User: The target is a CheW-like domain-containing protein from Paenibacillus.

Target sequence: MDQIIVFKLGNEDFGLDINTIGEIQDSKKSTPLLFAEPWHEGFATIYGELYTVINLRIKLNISRQERREQDKFIILHTHKLAFVVDSVEDIASAADSVVHEPPDNPNKQVIECRYESNNRMISVLNVQALIDSTLLKASE

Starting minibinder sequence: SLSLPKQKLVIEFIEWATNILNEIDKKMKERENGEAEKPEDIITDDEIQAMLEAIVVSFKRLLKKIA

Predicted complex (target, then binder):
């Protein structure tokens, strides 16, 4: 993982491997499912196909804040997923950072490492762990 | 016959799904009559598909809960 897209959830910085991201769009309205996890926010149509909308603020226990017009989608085309995030900031790399182990908190299962640079601590998400955590709970 | 807790889940689903279907019907009538206030308020077929999929998936989850 050479470069990550940096985004905000609340006041915290997170990152995803730039090579796993298909694109970034303005968020779209969706209808949350009944009888599903609170972070499962239904579906949105992107280029004629249904994508599953996942609210990362809720999934990572950052906040229960409702969706806002200024929210962004980080889109994973291969998995037909759209992650709701507060804002997309910039790109960071390990080469420009001090790399730390994941935090000792409940989100450690989906955090690969942390990058420290420019007075930011960026939690780098493990994309496959995130994807698996959405699918495993749905199958139970 | 369903237990009372399971009957409540079915009722909750029916009410929730009915509200979504009524919203779709309202928006489709507005689209047909040219009554949408803004172009972005016009419901698209893609949006209807996504709302209907939410109903279908939620129904499948209901079936698992009452099995």
């Amino acid at each position: 993982m050479d470069q990550i897209i940096v985004f905000k959830l609340g006041n915290e910085d997170f990152g995803l491997d730039i090579n796993t991201i298909g694109e970034i769009q303005d968020s779209k309205k969706s209808t949350p499912l009944l009888f599903a996890e609170p972070w499962h926010e239904g579906f949105a149509t992107i280029y004629g196909e249904l994508y599953t909308v996942i609210n990362l603020r809720i999934k990572l226990n950052i906040s229960r804040q409702e969706r806002r017009e200024q929210d962004k989608f980080i889109i994973l085309h291969t998995h037909k997923l759209a992650f709701v995030v507060d804002s997309v900031e910039d790109i960071a790399s390990a080469a420009d950072s001090v790399v730390h182990e994941p935090p000792d908190n409940p989100n450690k299962q989906v955090i690969e490492c942390r990058y420290e640079s420019n007075n930011r601590m960026i939690s780098v998400l493990n994309v496959q762990a995130l994807i698996d955590s959405t699918l495993l709970k749905a199958s139970e | 016959s369903l237990s009372l807790p399971k009957q409540k889940l079915v009722i909750e689903f029916i009410e929730w799904a009915t509200n979504i279907l009524n919203e779709i019907d309202k928006k489709m009538k507005e689209r047909e009559n040219g009554e949408a206030e803004k172009p972005e308020d016009i419901i698209t077929d893609d949006e209807i598909q996504a709302m209907l999929e939410a109903i279908v998936v939620s129904f499948k989850r209901l079936l698992k809960k009452i099995a």

Reply: Every structure and binding outcome here comes from computation, not measurement.

User: What would you expect I to N at binder position 20 to do to binding, if anything?

Reply: Probably strengthen it, so this variant becomes the current lead. In helix 1, I20 rests against target T31, whereas N20 has no stable contact. Binder M51 now meets T31 and A54 meets target F43, while binder E12 and A50 loosen their contacts. The gain may come from helix 2 settling differently.

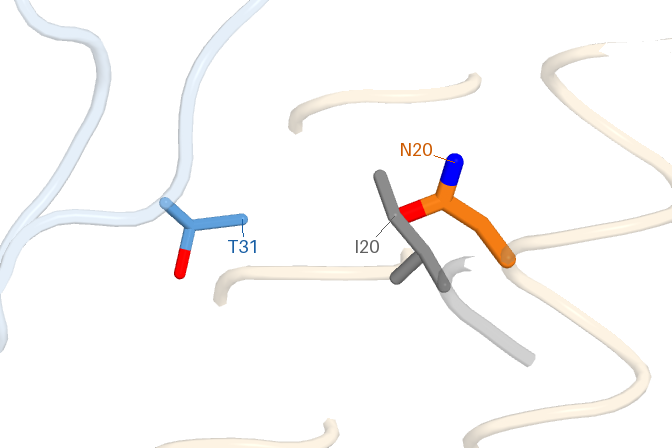
I to N at position 20 beside target T31, with the old side chain gray, the new one orange and target residues blue. Only one of the repeated predictions is pictured each time, with dashes for its possible hydrogen bonds; the description keeps to bonds found in a majority of the models.

User: Report the expected outcome of E to R at position 12, S to N at 58 and K to P at 64.

Reply: Likely greatly impaired relative to the current lead, with no reliable placement on the target. In the lead, binder S58 hydrogen-bonds to the backbone of target L34, and binder K64 touches target E140. Asparagine could disrupt that bond and proline could distort helix 2, but no edit is isolated.

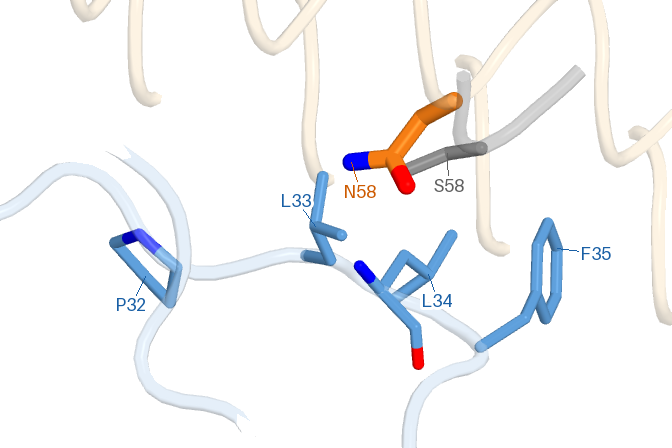
S to N at position 58, with target P32, L33, L34 and F35.

User: Is binding enhanced by L to F at position 9?

Reply: No, it is predicted to be essentially unaltered, and the lead stays. Either side chain lies against target F35 from helix 1. Binder E12 gains contact with target L34, but the aromatic ring seems to offer nothing beyond what leucine supplies.

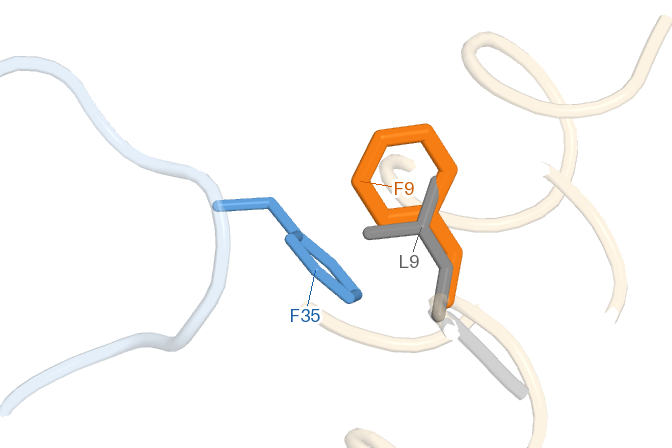
L to F at position 9, with target F35.

User: What would you expect from V to I at position 57?

Reply: Probably weaker binding, so valine stays. Both residues sit in helix 2 against target L33 and F43. Isoleucine adds a carbon without finding a new partner, which suggests that valine already fills this hydrophobic space.

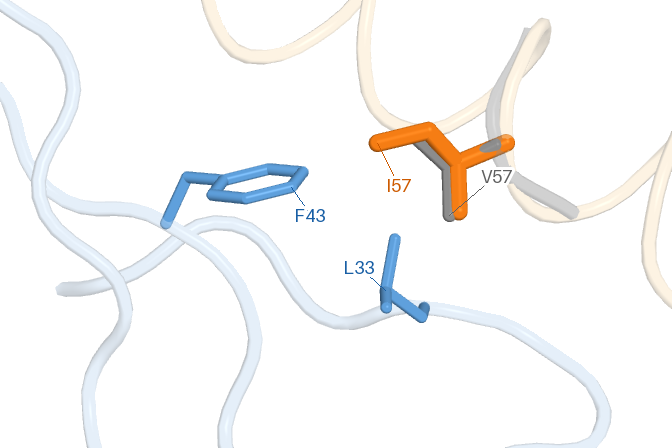
V to I at position 57, with target L33 and F43.

User: How should E to M at position 12, D to Y at 46 and K to H at 64 compare with the current lead?

Reply: Binding is likely impaired. Binder M12 settles onto target L34 and F35, which E12 only grazes, and binder Y46 reaches target G48 as well as T45. Binder H64, however, nearly loses lysine's contact with target E140. Giving up a favorable charge pairing might outweigh the added packing, though any of these edits could be responsible.

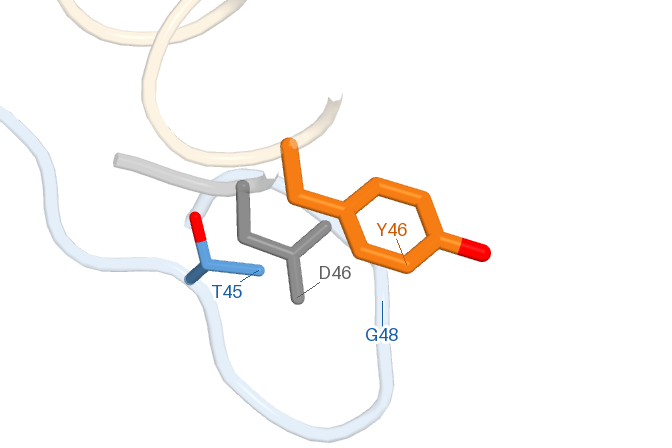
D to Y at position 46, with target T45 and G48.

User: Does S to F at position 58, together with R to F at 61, enhance binding?

Reply: No, predicted binding is sharply diminished, and the modelled complex is uncertain. Phenylalanine cannot make the side-chain hydrogen bond from binder S58 to target L34, and the second ring replaces an arginine lying against target F35, A36 and E140. Such bulky groups may crowd this target loop.

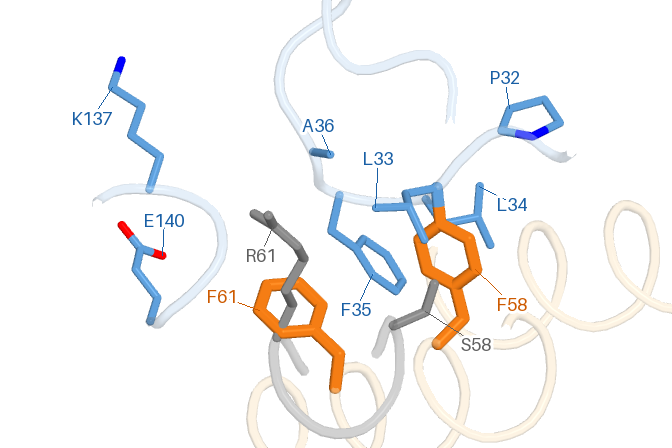
S to F at position 58 and R to F at 61, with target residues including L34, F35, A36 and E140.

User: What would F to M at position 13 do to binding?

Reply: Probably weaken it. F13 in helix 1 spans target L34 and F35, while methionine reaches only F35. Binder E12 picks up L34, but that apparently cannot replace a broad, rigid ring covering both hydrophobic side chains.

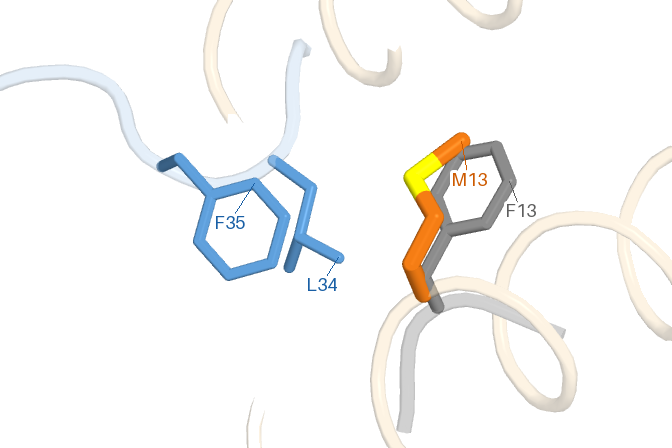
F to M at position 13, with target L34 and F35.

User: Give the expected outcome of M to H at position 51.

Reply: Likely comparable to the current lead, which keeps methionine. Both side chains touch target T31 from helix 2, so this contact with a small polar residue does not appear to need a hydrophobic partner.

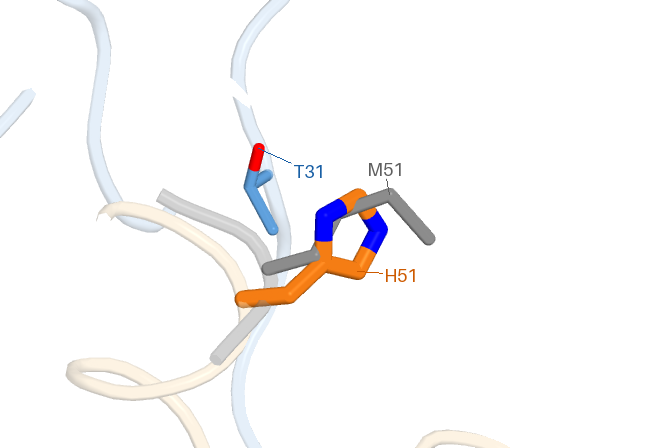
M to H at position 51, with target T31.

User: Is binding enhanced by A to S at position 54, R to E at 61 and K to I at 64?

Reply: No, it is predicted to fall steeply. Binder S54 trades alanine's contact with target F43 for a hydrogen bond to the backbone of target T31, which binder M51 leaves. Binder Q49 gains target L50, but E61 only brushes target L34 and F35, and I64 has no lasting partner. Replacing both positive residues beside target E140, one with an acid, is a plausible cost, although the effects cannot be separated.

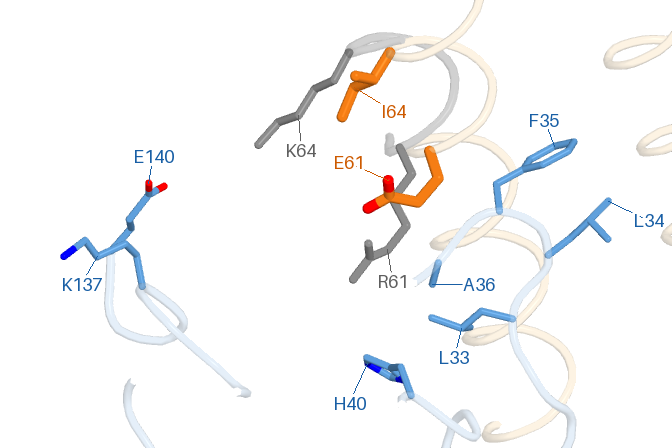
R to E at position 61 and K to I at 64, with target residues including L34, F35, A36 and E140.

User: What do you expect from D to N at position 25, E to M at 53 and R to I at 61?

Reply: Probably stronger binding, and all three edits enter the current lead. Binder N25, like the aspartate, makes no stable contact, and M53 keeps glutamate's target partners, F43 and L50. Binder I61 holds target F35 and A36 while exchanging E140 for L136, and binder E12 gains F35. A hydrophobic residue may suit the surroundings of position 61, but this variant alone cannot assign the credit.

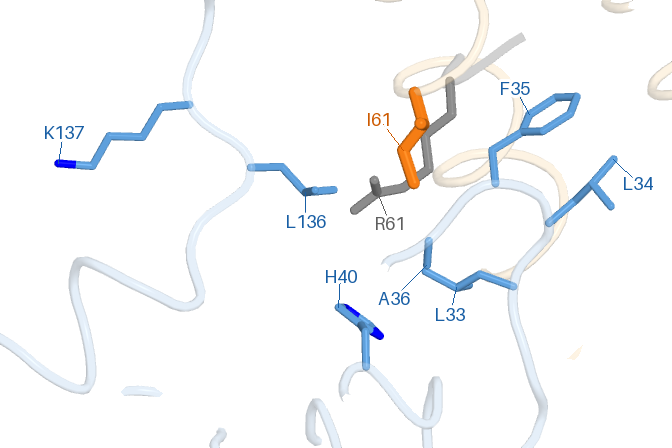
R to I at position 61, with target residues including F35, A36 and L136.

User: Report how M to K at position 51 should compare with the current lead.

Reply: Likely about the same, so the edit is not kept. Lysine touches target T31 just as methionine does. Together with the histidine result, this suggests a tolerant position, perhaps because a polar tip can remain in water.

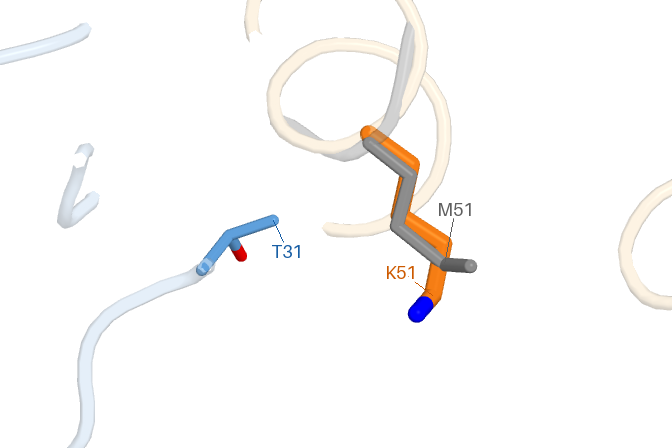
M to K at position 51, with target T31.

User: Does A to V at position 54 enhance binding?

Reply: No, predicted binding is diminished. Binder A54 only skims target T31, P32, L33 and F43, whereas valine presses against them all. More contact need not mean a better fit: the branched side chain may hold helix 2 away from its preferred seat.

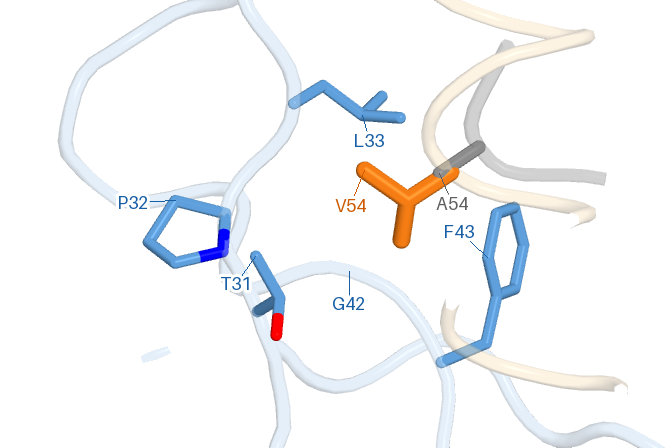
A to V at position 54, with target T31, P32, L33, G42 and F43.

User: What would M to E at position 53 and I to L at 61 do to binding?

Reply: Probably strengthen it, making this variant the current lead. The restored binder E53 still lies on target F43 and L50. Binder L61 keeps target F35, A36 and L136 and extends to K137 and A138. Binder K65 also reaches A138 and hydrogen-bonds to the backbone of target S139. The new contacts suggest that leucine's shape better suits the target's C-terminal tail, though glutamate may contribute.

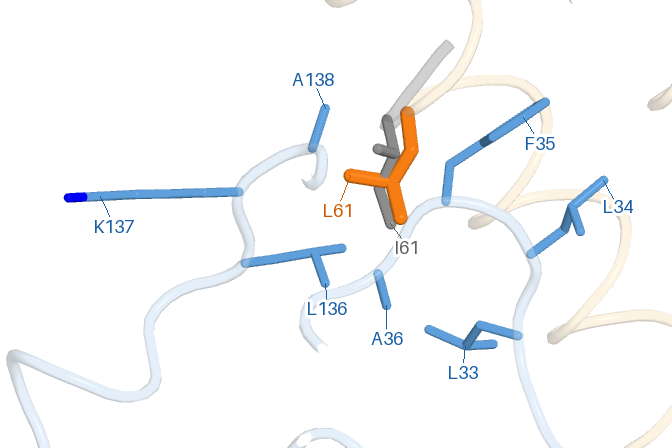
I to L at position 61, with target residues including F35, A36, L136, K137 and A138.

User: State the expected outcome of L to Q at position 62.

Reply: Likely severely impaired relative to the current lead. Glutamine still touches target F35 from helix 2, but binder L61 loses target K137. Placing a polar amide against the F35 ring probably costs it hydrogen bonds with water while removing leucine's hydrophobic packing.

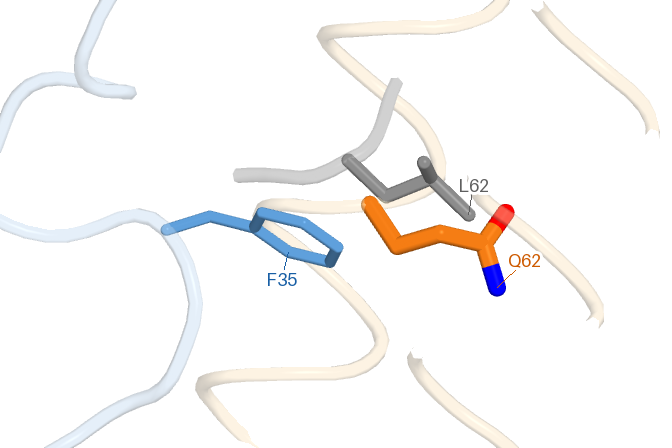
L to Q at position 62, with target F35.

User: Is binding enhanced by K to Y at position 38, M to K at 51 and L to I at 61?

Reply: No, it is expected to weaken. Binder position 38, in a loop, has no steady contact either way, and K51 keeps target T31. Binder I61 retains only target F35 and A36, and binder K65 loses target A138 and S139. Since lysine at 51 makes little difference in an earlier lead, isoleucine's loss of the tail is the likeliest explanation.

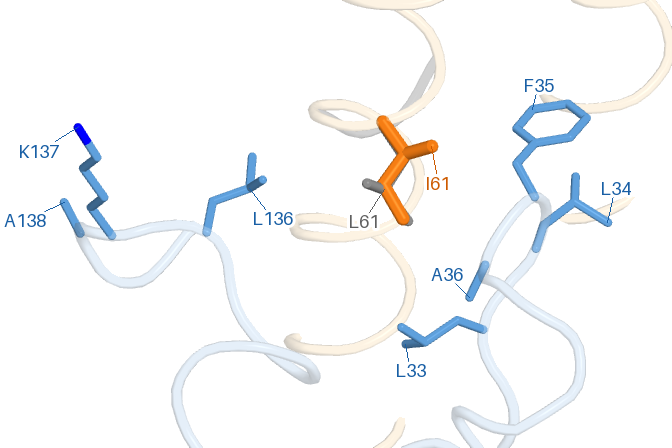
L to I at position 61, with target residues including F35, A36, L136, K137 and A138.

User: What effect would you expect from L to W at position 62?

Reply: Probably much weaker binding. Tryptophan contacts target F35 as leucine does, so the contacts do not explain the drop. Taken with glutamine, it suggests that this position needs moderate size as well as hydrophobicity.

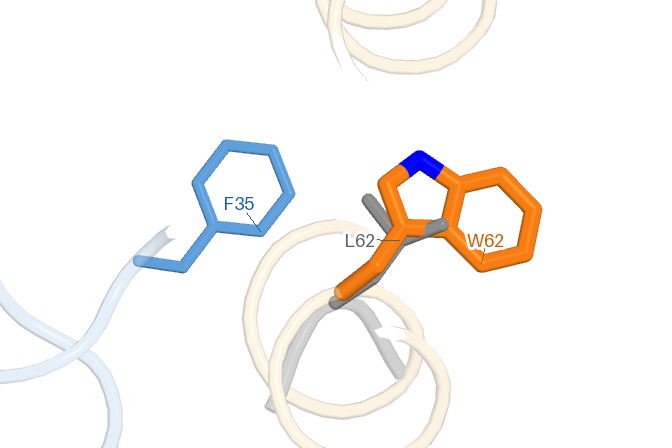
L to W at position 62, with target F35.

User: Report the expected outcome of F to W at position 13, A to F at 50 and K to E at 65.

Reply: Likely far poorer than the current lead, with no dependable bound arrangement. In the lead, binder F13 covers target L34 and F35, and binder A50 lightly touches target T31, F43 and L50, so larger rings may crowd either site. Glutamate also cannot donate lysine's hydrogen bond to target S139. Which edit matters most is unresolved.

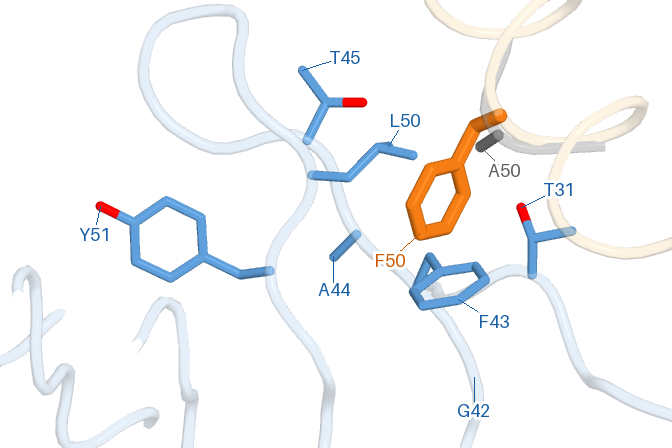
A to F at position 50, with the variant overlaid on the current lead's pose, beside target residues including T31, F43, T45 and L50.

User: Which design comes out best, and what does this target want from a binder?

Reply: The best carries I to N at position 20, D to N at 25 and R to L at 61. It is predicted to bind far better than the starting design, with a confidently modelled interface.

Final sequence: SLSLPKQKLVIEFIEWATNNLNEINKKMKERENGEAEKPEDIITDDEIQAMLEAIVVSFKLLLKKIA

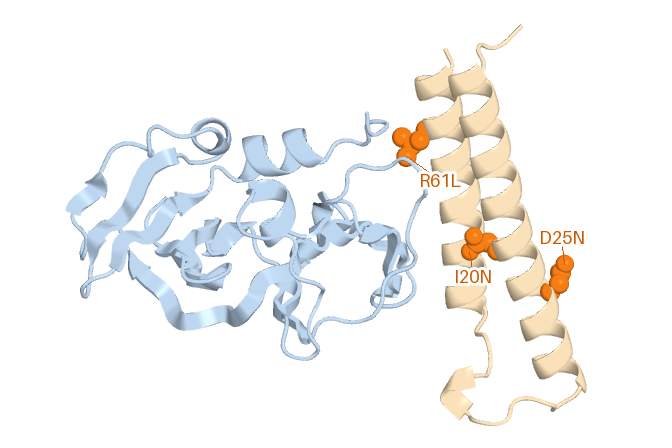
The whole final complex, with the target pale blue, the binder pale orange and side chains that differ from the start as orange spheres.

The predictions favor hydrophobic cover for the target's L33, L34 and F35 loop. On the binder, that means leucine or phenylalanine at 9, phenylalanine at 13, valine at 57 and leucine at 62, alongside W16, which is never varied. Small, polar S58 adds a hydrogen bond to the loop's backbone. Binder L61 and K65 link that loop to the target's tail, although their support comes from combined edits.

Along helix 2, the predictions favor alanine at 54 and accept glutamate at 53 against target F43 and L50. Near target T31, binder position 51 tolerates methionine, histidine or lysine, and position 20 in helix 1 does better with asparagine than isoleucine. The predictions argue against extra bulk at 54 or 57 and a polar or oversized residue at 62. Less certainly, they also disfavor replacing S58, putting an acid at 61 or 65, or placing proline in helix 2.